# Shaping a minibinder against a pimeloyl-ACP methyl ester carboxylesterase

The target, a pimeloyl-ACP methyl ester carboxylesterase from Pseudonocardiaceae: MSVQFACNGDIEIAYETFGSAPGRPLLLLHGAGAPMLGWPEAFCAALVERGFHVARCDNRDAGRSSRATRPYTVADMATDGSSVLDALHWPAAHIVGMSLGGMIGQVMSARHPDRVLSLTSMCSAPDASMWRTKISVLLRFLALNCRKPSGPDAAGERMVKLHQLVGSTGYPQDEDWIRRIGREAHAHRTDFAAARRQAAAARASGNRRAELSTITAPTLVLSGDADPLQPPRAGKATADAIPGARFVSYPGMGHDLPPALWPAIIDDIDDIATTRTGR

The starting binder, 94 residues long: SYIEQQEEIKKRYKKVKKELEENKEKNPAHKELYESILLSFGDDPKGYEGAFEALQGFKIVLKEIIEEFKDDPEDYKIIKNIIKILSEKFGINN

Co-folded model of the target and the binder:
Amino acid sequence: MSVQFACNGDIEIAYETFGSAPGRPLLLLHGAGAPMLGWPEAFCAALVERGFHVARCDNRDAGRSSRATRPYTVADMATDGSSVLDALHWPAAHIVGMSLGGMIGQVMSARHPDRVLSLTSMCSAPDASMWRTKISVLLRFLALNCRKPSGPDAAGERMVKLHQLVGSTGYPQDEDWIRRIGREAHAHRTDFAAARRQAAAARASGNRRAELSTITAPTLVLSGDADPLQPPRAGKATADAIPGARFVSYPGMGHDLPPALWPAIIDDIDDIATTRTGR
Amino acid sequence: SYIEQQEEIKKRYKKVKKELEENKEKNPAHKELYESILLSFGDDPKGYEGAFEALQGFKIVLKEIIEEFKDDPEDYKIIKNIIKILSEKFGINN
């Protein structure tokens, strides 16, 4: 267990690695409000077994990373990602991002092309306005995220409720793991103001399609057809904006990472990671 | 005093909760929506200050996103009514 820190000016980014140097470098970026613990250790281990050297990190305003004192952008968060690569002495890496992390990965790929070996954008969108859901789901999601848990056990139960609300309907969830992660994250939980700053950065990024058209890295776009927050058409729009991108939509997958799909998701990540740009 | 402040927060929270319950009964087509909000703001005796902060945050976010629903008049109206309840019954001005 070795949480380390990368610096981007006055922002410190907590990160943690799995595997070792001969593995292909891979950086995992999570969504708004989610700490790096949201990437399961077993998923990271499965990537290592596939030949990757894996890093997961806490975005600014999340987990053990710095809380911002000034407004920031998704482009600033992309620079945070590059700072993690610098700390690891990785000239480049495969980037895998979920939700807001997908947006960060998109911007990394467009603005830091020499740092990105491939992009996997999961459960994300090319346009901040495409995040649209049923009003009942939205209000429940916001209310759950606005509520401050009274302790670690309550934080665990809240995490289970969030996964039930937005997660996969076609696959079992690992509730014991979800509850444990909610408990563990409580000590360094993203507070409401921090989550709002992350959401504001995502909203301010607007329509990225023109910028995405400049991406040359091999790109995989993943969506779940049961995702109540980012519908498959948002993933399709992301793929359409990126030259040569491959689009995959998993039946029954929601806004989560269900264990039953890990083999297929990792196969697809590995496949895009072995693809070379125009060569 | 701290105790008097906590009793005032509790009183205001109960007023908002009561208004949401009444709006649930008046609007059966949106019953599940009001139930979802009510489930998020429970009766935890230690949580009234936290519930107040949560309701303030909830109103702030609703005001930030409401224009994304301008082309969905039923949803727009519901969000606007919730903002109104929070502003009038709870004294939240954001």

The site centers on a helical, largely hydrophobic stretch of the target that includes I135, L138, L139, L142, A143 and C146. Nearby lie F192 and the basic residues R140, R147, K148, R196 and R203. The binder meets this surface with helices 2, 3 and 4.

All structures and outcomes here are computed predictions that no experiment has verified. Each mutant is compared with its parent, the best design up to that point.

## Charged edges and hydrophobic flanks

What does E64D do in binder helix 3? It is favored by the calculation and joins the parent. The glutamate forms salt bridges with target R196 and R203, while the shorter aspartate keeps only the one to R196. Binder V61 also loses touch with R196, so the contacts do not explain the gain.

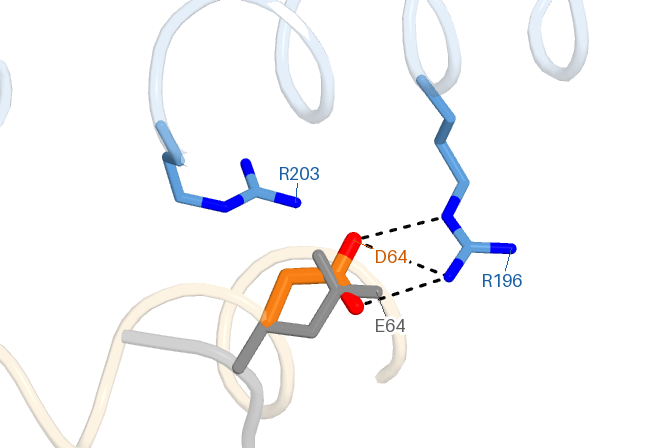
E64D beside target R196 and R203, with the old side chain in gray, the new one in orange and target residues in blue. These views use one predicted model apiece and draw its polar contacts as dashes; the text goes by what most predictions agree on, which may be fewer bonds.

How do L33Q in helix 2 and F69E in helix 3 fare together? They are predicted to be severely damaging, and the parent stands. Binder L33 rests against target I135, S136 and L139, and binder F69 against I135 and L138, but the mutant cannot be placed reliably on the target. Polar side chains probably suit this greasy patch poorly, though either mutation could be responsible.

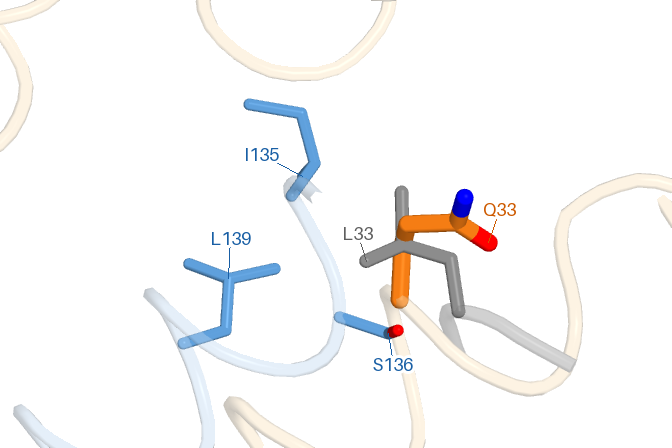
L33Q with target I135, S136 and L139.

What about D64W in helix 3 with D75I in helix 4? The calculation strongly disfavors the pair, and neither is kept. In the parent, D64 pairs with target R196 and D75 lies against target I135. With both acids replaced by hydrophobic residues, no dependable binding arrangement emerges. Trading a salt bridge for a bulky ring is a plausible cause, but D75I may contribute.

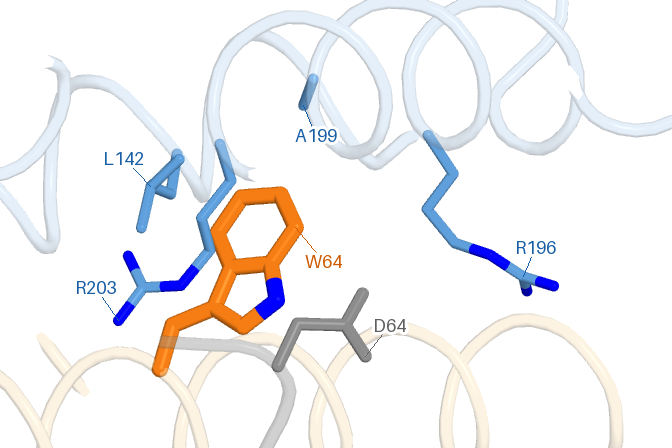
D64W among target L142, R196, A199 and R203.

What follows from I37V in helix 2 plus E53N in helix 3? This mutant is disfavored and set aside. Valine, one carbon smaller, only grazes target L139, which the isoleucine sits against. Asparagine gives up the glutamate's faint contact with target K148, along with its complementary charge. Either loss may outweigh a new contact between binder I65 and target L138.

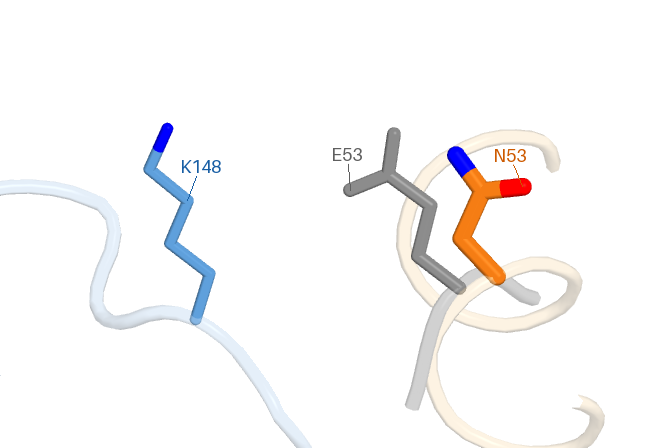
E53N near target K148.

## Around target C146 and I135

How does G57R in helix 3 affect the design? It is predicted to be advantageous and is carried forward. Glycine hardly reaches target C146 and F192, whereas arginine lies against both and hydrogen-bonds to the C146 backbone. Its long side chain appears to fill vacant space while offering a polar tip. Binder I65, E68 and F69 also gain contact with target M130.

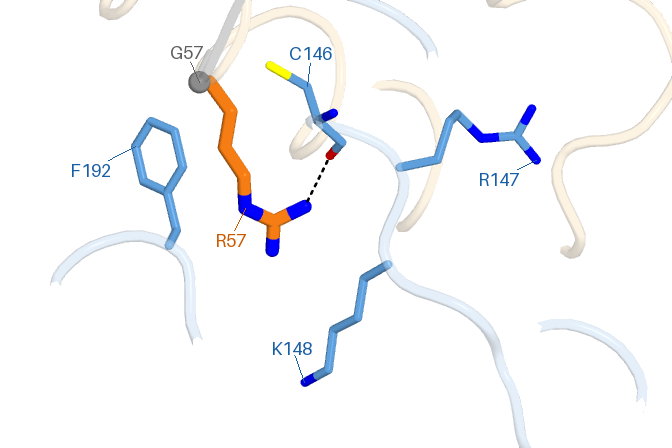
G57R with target C146, R147, K148 and F192.

And I79R, in helix 4? The calculation disfavors it heavily, so isoleucine stays. Both side chains touch target I135, but a charge is presumably costly beside that hydrophobic residue. Binder E68 gains a salt bridge to target R203, while binder F58, I65 and F69 lose contact with target C146, M130 and R132, respectively.

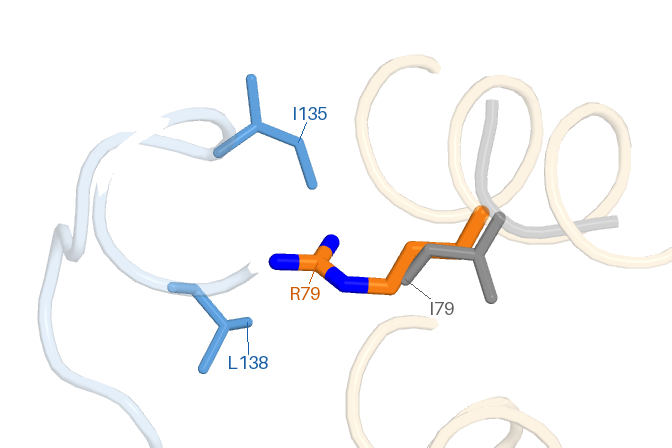
I79R beside target I135 and L138.

What happens with D44N in a binder loop and F58T in helix 3? The combination is predicted to be damaging and is dropped. Neither residue at position 44 holds a steady contact. The F58 ring, however, spans target L139, L142, A143 and C146, and threonine merely brushes C146. That lost coverage is the likelier cause, despite new helix 2 contacts with target I135 and S136, although the two mutations are not tested separately.

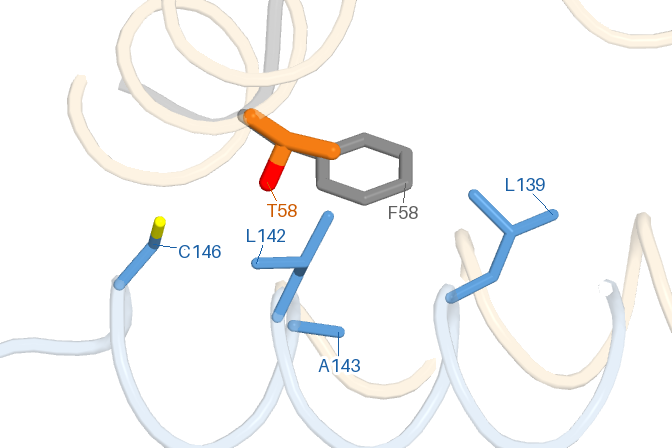
F58T facing target L139, L142, A143 and C146.

What is the effect of S36N in helix 2? It is predicted to be tolerated, with essentially no change, and the parent keeps serine. Both small polar residues lean on target R140, and the loss of contact between binder I65 and target M130 seems to matter little.

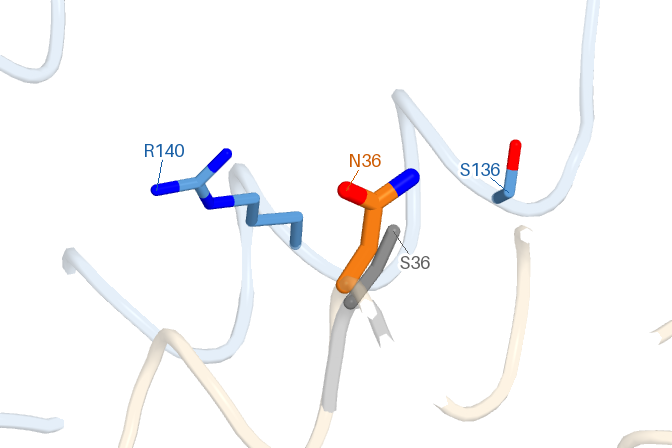
S36N next to target S136 and R140.

How does the loop mutation D44V fare alongside R57G? The pair is strongly disfavored, leaving the parent as it is. Position 44 again makes no lasting contact. Returning to glycine at 57 removes the hydrogen bond to target C146 and leaves only glancing contact with C146 and F192. This agrees with the earlier gain from arginine, though valine in the loop may add its own cost.

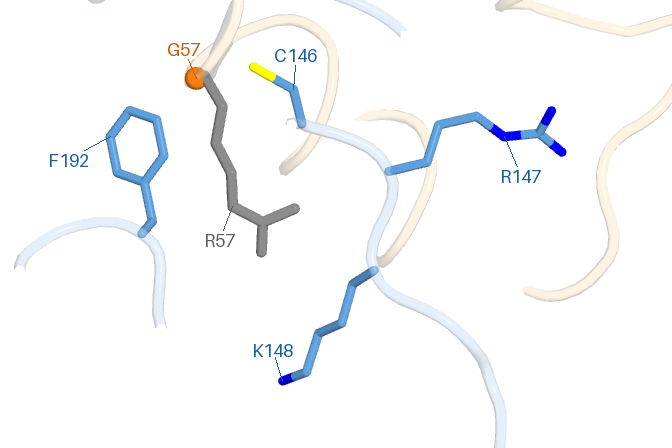
R57G with target C146, R147, K148 and F192.

## Helix 3 over target L142

What comes of combining F58Y and V61I? The calculation favors this mutant by a wide margin, and it becomes the parent. Tyrosine keeps the ring's contacts with target L142, A143 and C146 but not L139. Isoleucine retains valine's contacts with target L142 and F192 and extends to C146 and R196.

Elsewhere, binder L39 gains a backbone hydrogen bond to target R147, and binder E53 a salt bridge to target K148, while binder R57 loses its hydrogen bond to C146. A fuller fit at the center may settle the binder against the target's loop, but neither mutation can be credited alone.

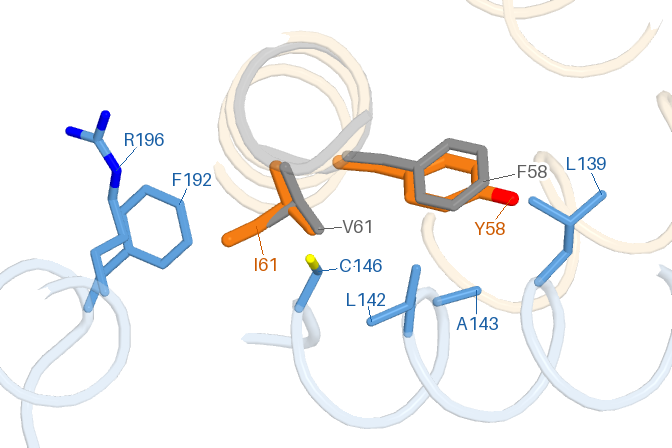
F58Y and V61I with target L139, L142, A143, C146, F192 and R196.

What does Y58I then do? It is predicted to be highly damaging, and tyrosine remains. Isoleucine still reaches target L142 and C146 but misses A143. Binder L39 also comes away from target R140, A143 and L144, as binder L33 picks up I135, S136 and L139. Hydrophobicity alone seems insufficient at 58, where a broad ring may help position the neighboring helix.

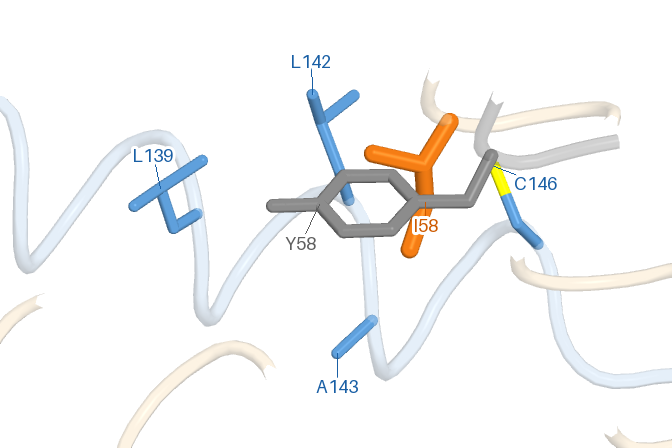
Y58I facing target L139, L142, A143 and C146.

## The rim and beyond

How does S36N behave in the present parent? Here it is strongly disfavored and is not adopted. Serine now touches target L139, whereas asparagine contacts R140. Binder L39 loses its hydrogen bond to target R147, and binder E53 its salt bridge to K148. The earlier parent has neither link to lose, which may be why the same mutation is tolerated there.

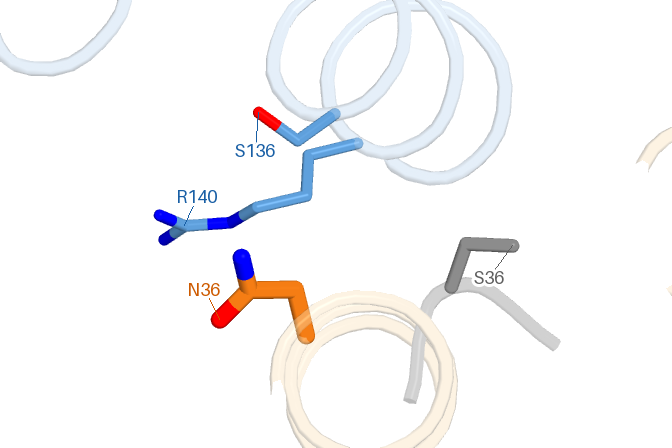
S36N near target S136 and R140, with the old binder superimposed on the new pose.

What about E67D with E68L, in helix 3? The calculation disfavors them, and both glutamates stay. Position 67 has no stable contact either way, and leucine at 68 touches target R203 as glutamate does. Binder I65 loses R203, and binder R57 loses both its contact with target K148 and its hydrogen bond to the R147 backbone. These shifts, or removing an acid beside an arginine, could account for the result.

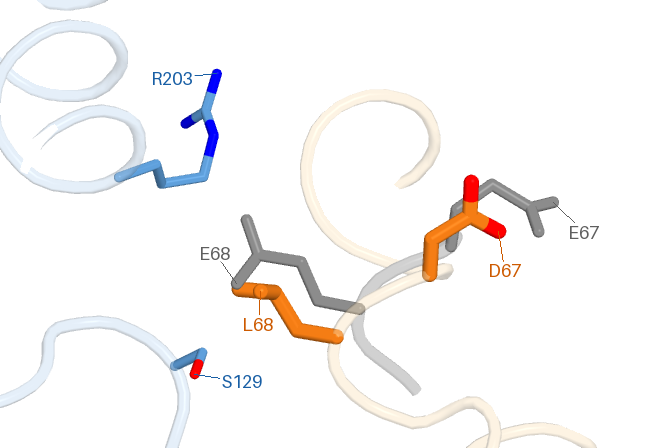
E68L and E67D with target S129 and R203.

How do S40M in helix 2 and I78L in helix 4 turn out? Together they are predicted to be damaging and are not retained. Methionine keeps serine's contact with target A143, adding C146 and a backbone hydrogen bond to R147. Leucine settles against target I135 and L139, which isoleucine only skims. However, binder E53 loses its salt bridge to target K148, and the hydrogen bond from binder R57 moves from the R147 backbone to that of C146. The local gains may come at the expense of the fit along the target's loop.

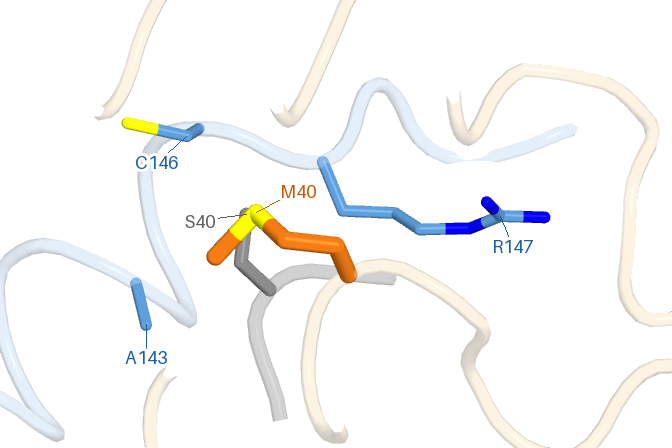
S40M beside target A143, C146 and R147.

What does K15E do in helix 1? It is disfavored by the calculation, so lysine is kept. Neither residue steadily touches the target, yet the links from binder L39 to target R147 and from binder E53 to target K148 disappear. Reversing the charge might disturb the binder's own helices, but direct contacts offer no explanation.

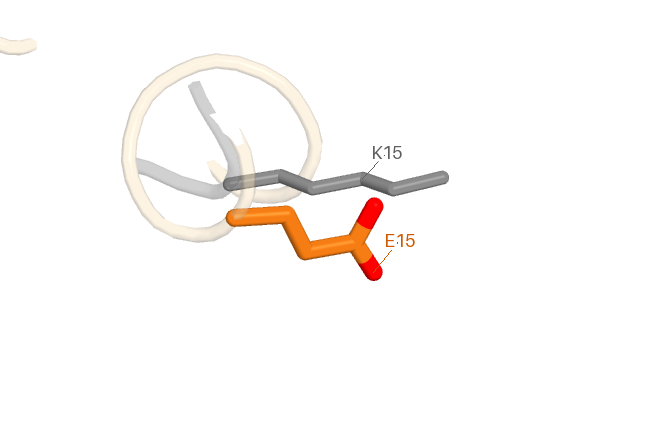
K15E, with no target residue close enough to be drawn.

## The whole interface

The best design carries E64D, G57R, F58Y and V61I, and the calculation strongly favors it over the start, with a confidently modelled interface.

Its sequence: SYIEQQEEIKKRYKKVKKELEENKEKNPAHKELYESILLSFGDDPKGYEGAFEALQRYKIILKDIIEEFKDDPEDYKIIKNIIKILSEKFGINN

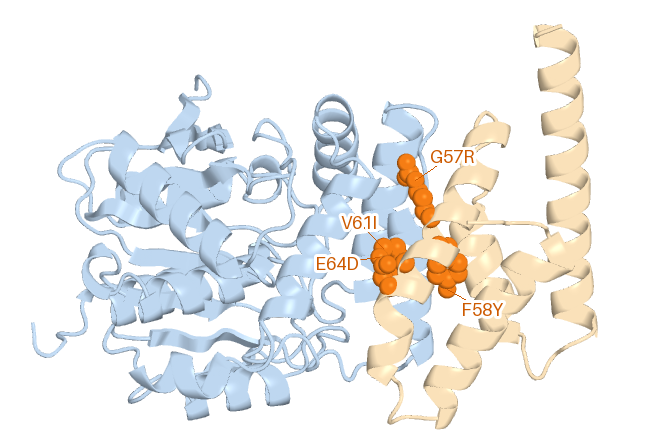
The final complex, with the target in pale blue, the binder in pale orange and side chains that differ from the start as orange spheres.

The predictions favor a hydrophobic center on binder helix 3: an aromatic ring at 58 over target L142, A143 and C146, best seen as tyrosine paired with isoleucine at 61. They prefer arginine to glycine at 57, where it reaches target F192 and the backbone around C146 and R147, and aspartate at 64 opposite target R196. They also favor a hydrophobic residue at 79 against target I135 and, in the final setting, a small serine at 36.

Designs tend to fare better when they preserve the links from binder L39 and E53 to target R147 and K148. The predictions argue against a nonaromatic residue at 58, arginine at 79 and, from paired mutations only, polar residues at 33 and 69 or hydrophobic ones at 64 and 75. Extra contacts at the rim appear to be a poor trade when they displace those along the target's loop.